Changing an antibody Fv against an RpiR family regulator

The target is an RpiR family transcriptional regulator from Ligilactobacillus saerimneri.

Target sequence: MNDQNIINVIYSKLAGMRPTDQKIAQVLLEDPTRAVDFTISQLARLATVSDASVTRFCKSLALTGFHQLKIELAKAANDQTNYYQQVNADNIQKSIG

Starting antibody, numbered sequentially along each chain: VH: QVQLVQSGAEVKKPGSSVKVSCKASGYTFTDFEMHWVRQAPGQGLEWMGWIFPLFGDTQYNEKFKGRVTITADKSTSTAYMELSSLRSEDTAVYYCARFDDGDEYWGQGTTVTVSS VL: DIQMTQSPSSLSASVGDRVTITCKASQNISSFLAWYQQKPGKAPKSLISSASKLISGVPSRFSGSGSGTDFTLTISSLQPEDFATYFCQQDYSDEITFGQGTKVEIK

Structure prediction before any mutation:
């Protein structure tokens, strides 16, 4: 479990979530790379839930709160970013050369 | 360990207001909803509302029609519930509670008696 | 809001009896149902969460079952300390509601 990124954890739990938790999960899953930069209020507004609901969502994932969710989202994004940066770097080198 | 310590019993006249306090310790006060639940003599539990202290977000049971105000003071880790325009049927024990998926903590209760 | 209806409102039972209390939700709440025990003059105490999860420290004679709209709390062999009022509670929605309670009395 600690080895899985948070996006995969959310996918695996999605069907069993409360309705408000599913709304939050859907926003995160629709654009995981953008989700790294959300404030708690931005996520709450996009999901049409309260800020407190976002904190409850985080706790349902065994996280201490939104701060820890942000850390886990950033870890998941860095893994994807490193992959995309590697691919883009290769493409730039080909076009120059 | 988590503790919720409430203010003492109150005797009030109809038409007045009461404000009950709930001081939290043993956990990060701002990270959890604080709920208020009351119980009239011989009756069941009635949820009144909650506050999320970090943001100040609240939600109230519509039954109270704006008579209830729930607030929090983050600097003292204390939640408050104020019920206005008191009626005799508001006589009850008022509890604060932190619910967390069956891992809940309740205050000791505050008896509010509304009588002429 | 989601209404929670308990049956029966009260019952009388003897030590050793099997006791069954039901709770019906006005709409599907999946398994987001908790059971509480309350003794006179005391705050409620959690017994069961998520319909069937026994809370740590609660005796194994307590069990919960059900999902959707119909839920059951069972006490397999009633003990003297179990005479109390029992409540169900849903937290599927953001507005918490409780059942009206079932008082379990000694016969």
């Amino acid at each position: 479990m600690n080895d899985q990124n948070i996006i995969n954890v959310i996918y695996s739990k999605l069907a069993g979530m409360r309705p408000t938790d599913q709304k939050i999960a859907q926003v995160l899953l629709e654009d995981p790379t953008r989700a790294v930069d959300f404030t708690i209020s931005q996520l709450a507004r996009l999901a049409t839930v309260s800020d407190a609901s976002v904190t409850r969502f985080c706790k349902s994932l065994a996280l201490t709160g939104f701060h820890q969710l942000k850390i886990e989202l950033a870890k998941a994004a860095n893994d994807q970013t490193n992959y995309y940066q590697q691919v883009n770097a290769d493409n730039i080198q080909k076009s120059i050369g | 360990q988590v503790q919720l310590v409430q203010s003492g019993a109150e005797v009030k006249k109809p038409g007045s207001s009461v404000k009950v306090s709930c001081k939290a310790s043993g956990y990060t006060f701002t990270d959890f909803e604080m709920h208020w639940v009351r119980q009239a003599p011989g009756q069941g539990l009635e949820w009144m509302g909650w506050i999320f202290p970090l943001f100040g977000d609240t939600q109230y049971n519509e039954k109270f029609k704006g008579r209830v105000t729930i607030t929090a003071d983050k600097s003292t880790s204390t939640a408050y519930m104020e019920l206005s325009s008191l009626r005799s049927e508001d006589t009850a024990v008022y509890y604060c509670a932190r619910f967390d998926d069956g891992d809940e903590y309740w205050g000791q209760g505050t008896t509010v008696t509304v009588s002429s | 809001d989601i209404q929670m209806t308990q049956s029966p409102s009260s019952l009388s039972a003897s030590v050793g009896d099997r006791v069954t209390i039901t709770c019906k939700a006005s709409q599907n709440i999946s398994s987001f149902l908790a059971w509480y025990q309350q003794k006179p003059g005391k705050a409620p105490k959690s017994l069961i969460s998520s319909a069937s999860k026994l809370i740590s420290g609660v005796p194994s004679r307590f069990s919960g079952s059900g999902s959707g709209t119909d839920f059951t709390l069972t006490i397999s062999s009633l003990q003297p300390e179990d005479f109390a009022t029992y409540f169900c509670q849903q937290d599927y929605s953001d507005e918490i509601t409780f059942g009206q309670g079932t008082k379990v009395e000694i016969k």

All structures and binding effects described here come from computation rather than measurement.

The first design combines heavy-chain F52V with light-chain D94M and is predicted to bind worse. Neither it nor the starting antibody has a reliable placement on the target, so contacts cannot explain the difference. The starting antibody remains the parent, the design on which further changes are made.

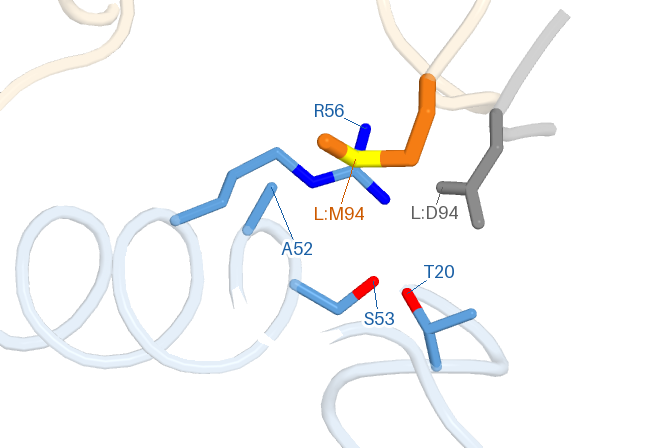
Light-chain D94M near target Thr20 and Arg56, with the old side chain gray, the new one orange and target residues blue. Throughout, dashed lines are the polar contacts of just the one model drawn; a bond that most other predictions lack is treated as absent in the text.

With light-chain F32H alone, computed binding goes up sharply. The antibody now takes a defined position, where the histidine hydrogen-bonds to the backbone of target Gly16 and rests against target Arg18. Histidine keeps a flat ring but adds nitrogens capable of hydrogen bonding, which probably explains its advantage over phenylalanine. This design becomes the parent.

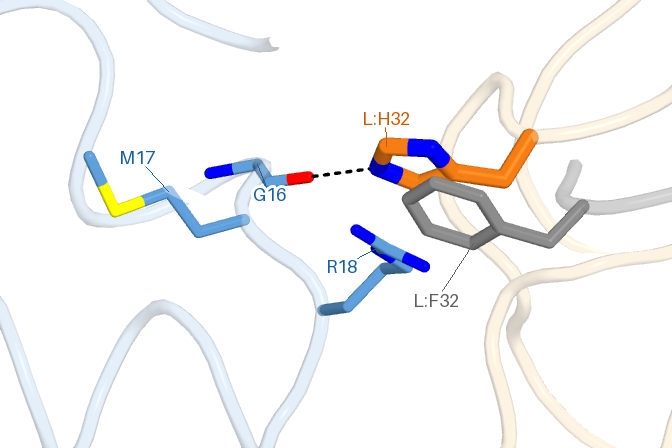
Light-chain F32H beside target Gly16, Met17 and Arg18.

Heavy-chain D31I and F52P, together with light-chain S30T, are expected to give a much weaker binder. In the parent, the backbone of heavy-chain Asp31 hydrogen-bonds to target Lys59, heavy-chain Phe52 lies against target Ala52 and Thr55, and light-chain Ser30 hydrogen-bonds to the backbone of target Gly16. The new design cannot be placed reliably and is dropped. Proline may distort its loop, but any of the changes could contribute.

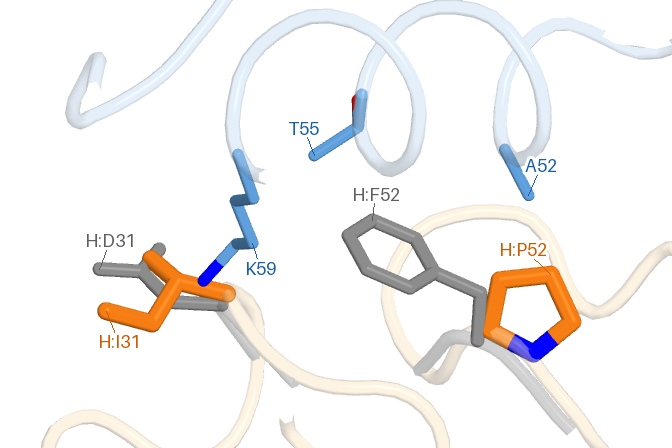
Heavy-chain D31I and F52P, overlaid on the parent's pose, with target Ala52, Thr55 and Lys59.

A design with heavy-chain D101Q and E104D is predicted to bind better and becomes the parent. Neither original residue has a steady contact. Afterward, heavy-chain Gln101 grazes target Lys59 and Ser60, while position 104 still makes no lasting contact. So faint a touch does little to explain the gain.

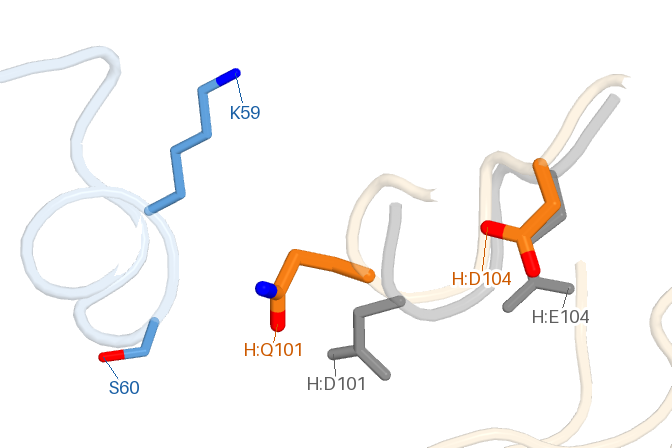
Heavy-chain D101Q and E104D with target Lys59 and Ser60.

Next come heavy-chain L54M and D57E with light-chain S93D, and computed binding goes up. Heavy-chain Asp57 lies against target Ser50 and Ala52 and hydrogen-bonds to the target backbone at Asp51 and Ala52; the longer glutamate bonds to Ser50 instead. The other changed positions make no steady contact, but light-chain Asp94 gains a salt bridge to target Arg56, so the benefit may be partly indirect. All three changes are kept.

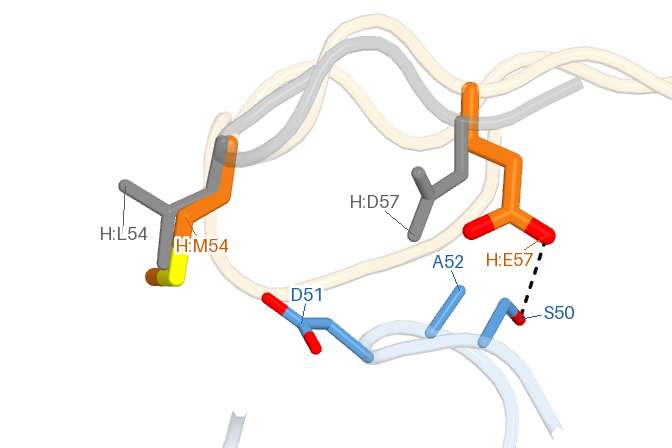
Heavy-chain D57E and L54M with target Ser50, Asp51 and Ala52.

Light-chain H32F restores the starting residue, and the design is predicted to bind far worse. Phenylalanine cannot supply the hydrogen bond to target Gly16, and the antibody no longer has a clear position. The histidine appears to be an anchor even after the intervening gains, and it stays.

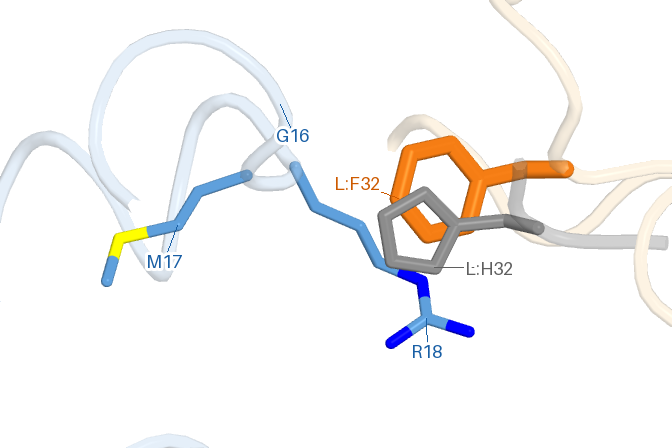
Light-chain H32F beside target Gly16, Met17 and Arg18.

Pairing light-chain D91N with Y92M sends computed binding steeply down. In the parent, light-chain Asp91 brushes target Arg18, and Tyr92 lies against target Arg18 and Pro19. Losing a negative charge near arginine, a broad ring against proline, or both may be why no dependable complex emerges. The parent stands.

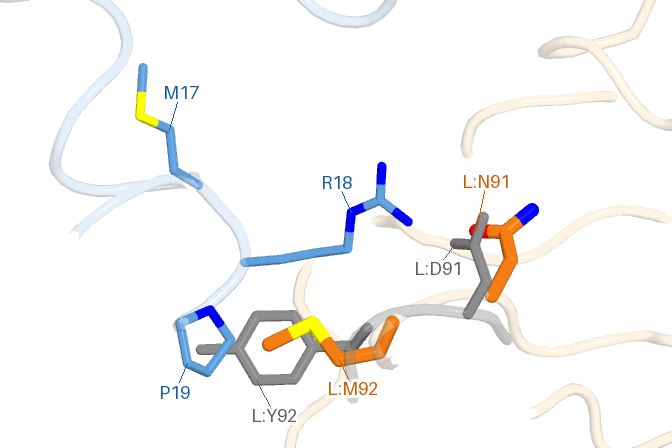
Light-chain Y92M and D91N with target Met17, Arg18 and Pro19.

Heavy-chain F32L and F52W plus light-chain Y92P are expected to make a far weaker binder. They replace aromatic residues that rest, respectively, on target Lys59, on Ala52 and Thr55, and on Arg18 and Pro19. Reshaping all these surfaces at once plausibly spoils the fit, and the design, which has no trustworthy placement, is set aside.

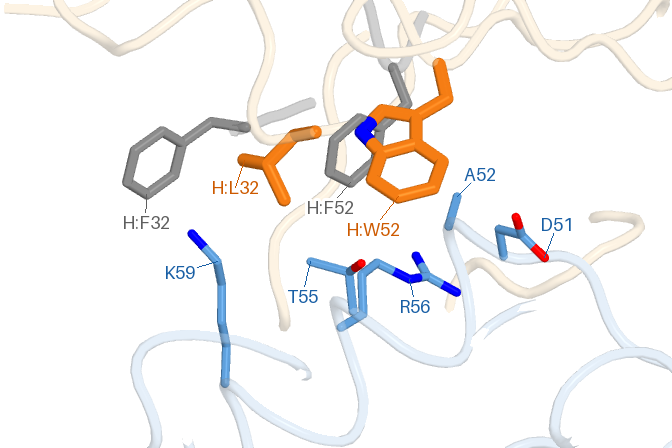
Heavy-chain F52W and F32L with target Ala52, Thr55 and Lys59.

Light-chain S30R leaves computed binding about the same. Both side chains lie against target Gly16, and the hydrogen bond moves from the backbone of Gly16 to that of target Ala15. This looks like an even trade, and the parent keeps serine.

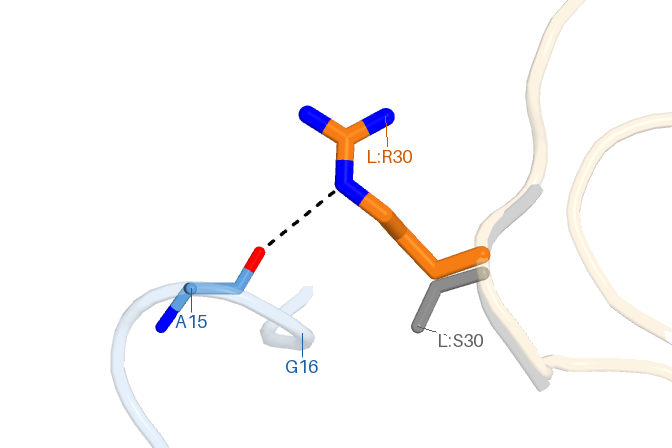
Light-chain S30R beside target Ala15 and Gly16.

With heavy-chain F52H, F55I and Q101H, the antibody is predicted to bind much worse. Heavy-chain His52 still meets target Ala52 and Thr55, and His101 reaches target Ser60 as well as Lys59. However, heavy-chain Ile55 keeps only target Asp51 and Ala52, losing the phenylalanine's contact with Ile40, and light-chain Asp94 loses its hydrogen bond to target Thr20. These losses may account for the drop, and the changes are discarded.

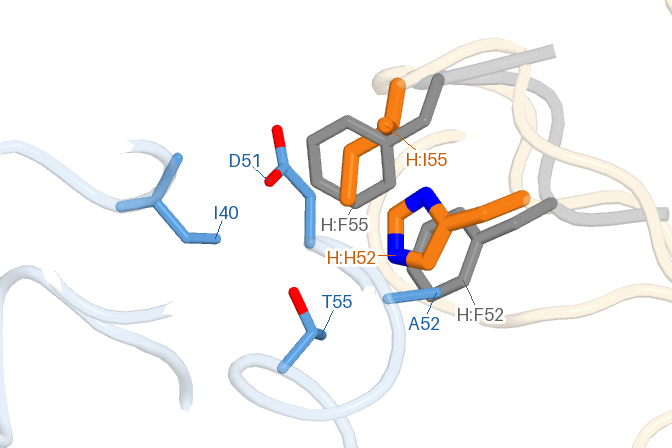
Heavy-chain F55I and F52H with target Ile40, Asp51, Ala52 and Thr55.

The next design carries heavy-chain D31H, F55L and Q101V with light-chain Y92I, and computed binding falls a long way. Aliphatic side chains replace the rings that meet target Ile40 and Pro19, and may cover them less well. The parent's contacts with target Lys59 could also suffer, but without a reliable structure the causes cannot be separated. Nothing is kept.

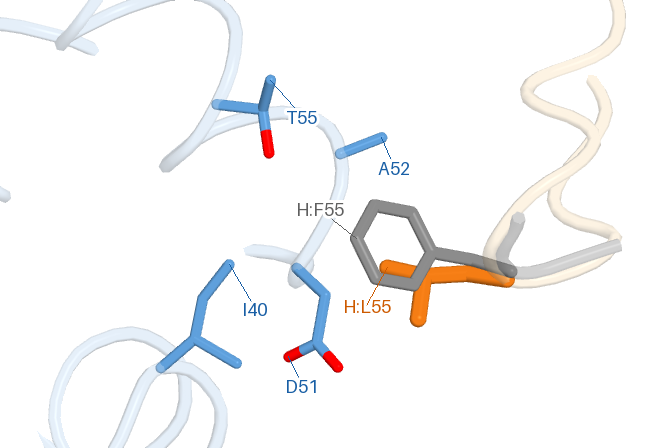
Heavy-chain F55L, overlaid on the parent's pose, with target Ile40, Asp51 and Ala52.

Combining heavy-chain F32Y and D100V with light-chain D91N and D94A is expected to yield a much weaker binder. Alanine cannot reproduce the bonds from light-chain Asp94 to target Thr20 and Arg56, and the other replaced aspartates lightly touch target Lys59 and Arg18. Removing acids opposite this basic surface probably hurts. The design has no settled position, and the parent stays.

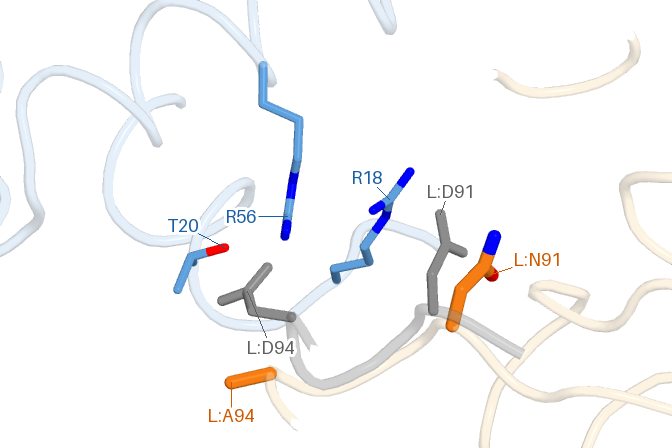
Light-chain D94A and D91N with target Arg18, Thr20 and Arg56.

Heavy-chain F52Y, D100V and Q101L accompany light-chain Y92L in a design predicted to bind far worse. Hydrophobic residues replace polar ones beside target Lys59, the ring on target Ala52 gains a hydroxyl, and the ring on target Arg18 and Pro19 disappears. Any of these could explain its uncertain placement, and none is carried forward.

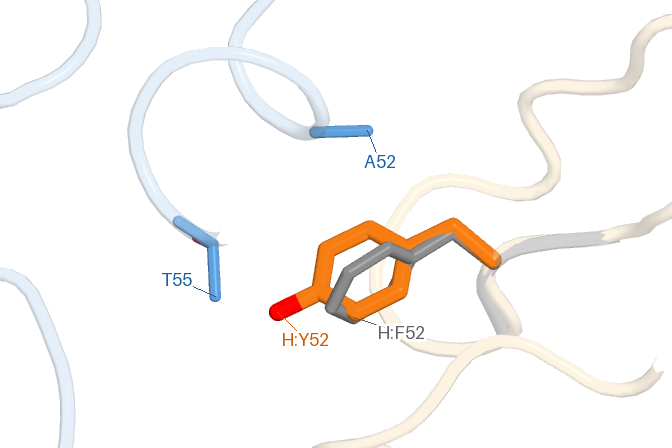
Heavy-chain F52Y, overlaid on the parent's pose, with target Ala52 and Thr55.

When heavy-chain D31N and F52I join light-chain S30Y, computed binding goes down markedly. Branched isoleucine may fit poorly where phenylalanine meets target Ala52 and Thr55, or tyrosine may fail to replace serine's bond to target Gly16. There is no credible complex to check this against, and the parent is retained.

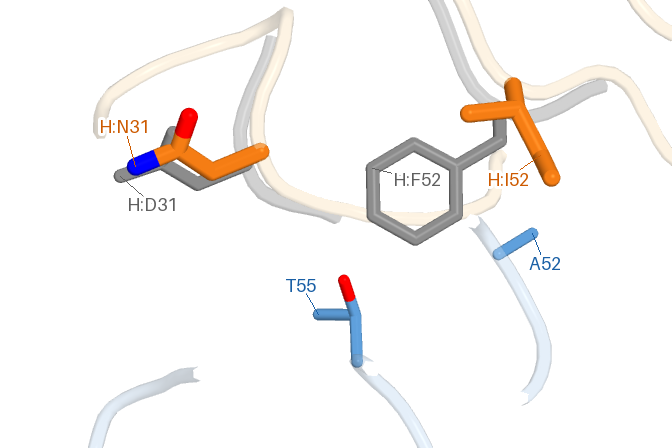
Heavy-chain F52I and D31N, overlaid on the parent's pose, with target Ala52 and Thr55.

Heavy-chain F52Q and G56D, together with light-chain S30N and S31R, are expected to give a stronger binder. Heavy-chain Gln52 keeps contact with target Ala52 but not Thr55, and heavy-chain Glu57 now also rests against Ala52. Light-chain Asn30 only skims target Ala15, Gly16 and Met17, without serine's hydrogen bond, and neither new charged residue makes a steady contact. The contacts do not clearly explain the gain, but a ring at heavy-chain position 52 is evidently dispensable here. This design becomes the parent.

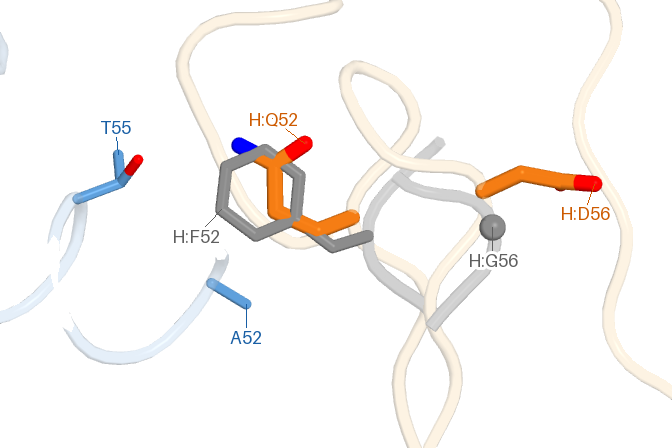
Heavy-chain F52Q and G56D with target Ala52 and Thr55.

A design with heavy-chain E33W and light-chain H32Y is predicted to bind much worse. Tryptophan lies against target Ala52 and Arg56 and hydrogen-bonds to the Ala52 backbone, but forfeits glutamate's salt bridge to Arg56. Tyrosine meets target Met17 and Arg18 without histidine's bond to Gly16. Elsewhere, hydrogen bonds to target Lys59 and Thr20 vanish, and heavy-chain Glu57 approaches the like charge of target Asp51. The new contacts apparently cannot repay these costs, so the parent stands.

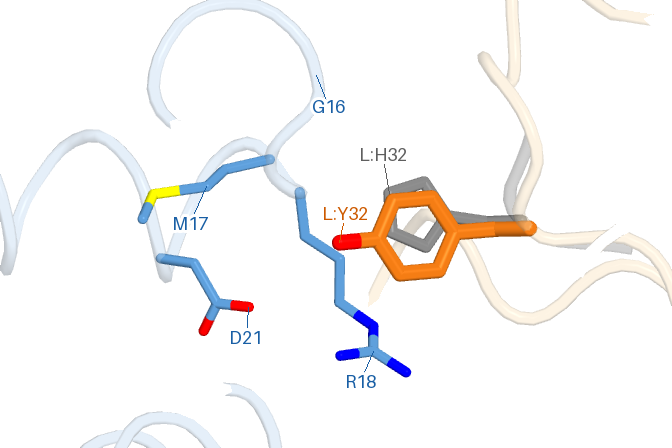
Light-chain H32Y beside target Gly16, Met17 and Arg18.

With heavy-chain E33Q and light-chain N30F, D91Q and D94Q, computed binding drops sharply. Glutamine can hydrogen-bond, but lacks the charge behind the parent's salt bridges to target Arg56. That is a plausible cause, although the changes near target Gly16 and Arg18 may contribute. The design cannot be placed with confidence and is dropped.

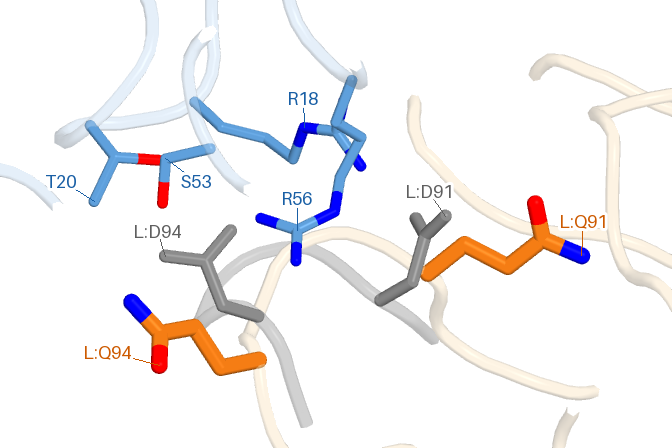
Light-chain D94Q and D91Q, overlaid on the parent's pose, with target Arg18, Thr20 and Arg56.

The best design carries heavy-chain F52Q, L54M, G56D, D57E, D101Q and E104D and light-chain S30N, S31R, F32H and S93D. It has a confidently modelled interface and is predicted to bind far better than the starting antibody.

Its sequence: VH: QVQLVQSGAEVKKPGSSVKVSCKASGYTFTDFEMHWVRQAPGQGLEWMGWIQPMFDETQYNEKFKGRVTITADKSTSTAYMELSSLRSEDTAVYYCARFDQGDDYWGQGTTVTVSS VL: DIQMTQSPSSLSASVGDRVTITCKASQNINRHLAWYQQKPGKAPKSLISSASKLISGVPSRFSGSGSGTDFTLTISSLQPEDFATYFCQQDYDDEITFGQGTKVEIK

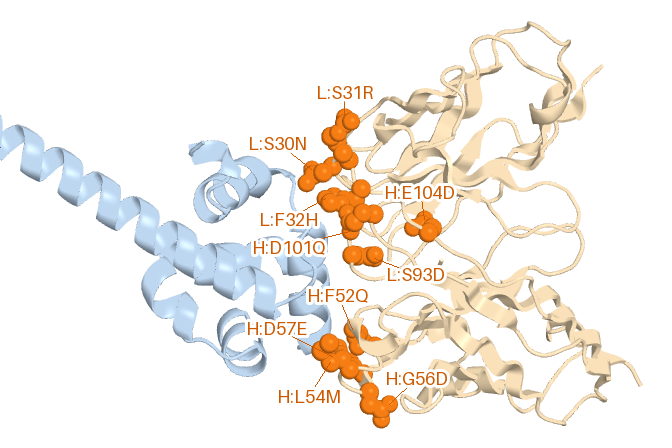
The final complex, with the target pale blue, the antibody pale orange and side chains that differ from the start as orange spheres.

Against this target, the predictions most clearly favor light-chain His32, a compact polar ring that bonds to the backbone of target Gly16 while resting on Arg18. They also favor acids at heavy-chain position 33 and light-chain position 94 to pair with target Arg56, the latter also bonding to Thr20. Aromatic residues supply packing: light-chain Tyr92 on target Arg18 and Pro19, heavy-chain Phe55 on target Ile40, Asp51 and Ala52, heavy-chain Phe32 on target Lys59, and heavy-chain Trp50 on target Ala52. Heavy-chain Glu57 and the backbone of heavy-chain Asp31 add hydrogen bonds to target Ser50 and Lys59, respectively. Apart from the histidine, these preferences rest on grouped changes or modelled contacts alone.

There is some latitude at light-chain position 30, which accepts serine, arginine or asparagine, and at heavy-chain position 52, which accepts phenylalanine or glutamine. The predictions disfavor neutralizing the acids that face target Arg56, replacing the rings at heavy-chain position 55 and light-chain position 92 with nonaromatic side chains, and trading the histidine's hydrogen bond or a salt bridge for extra bulk.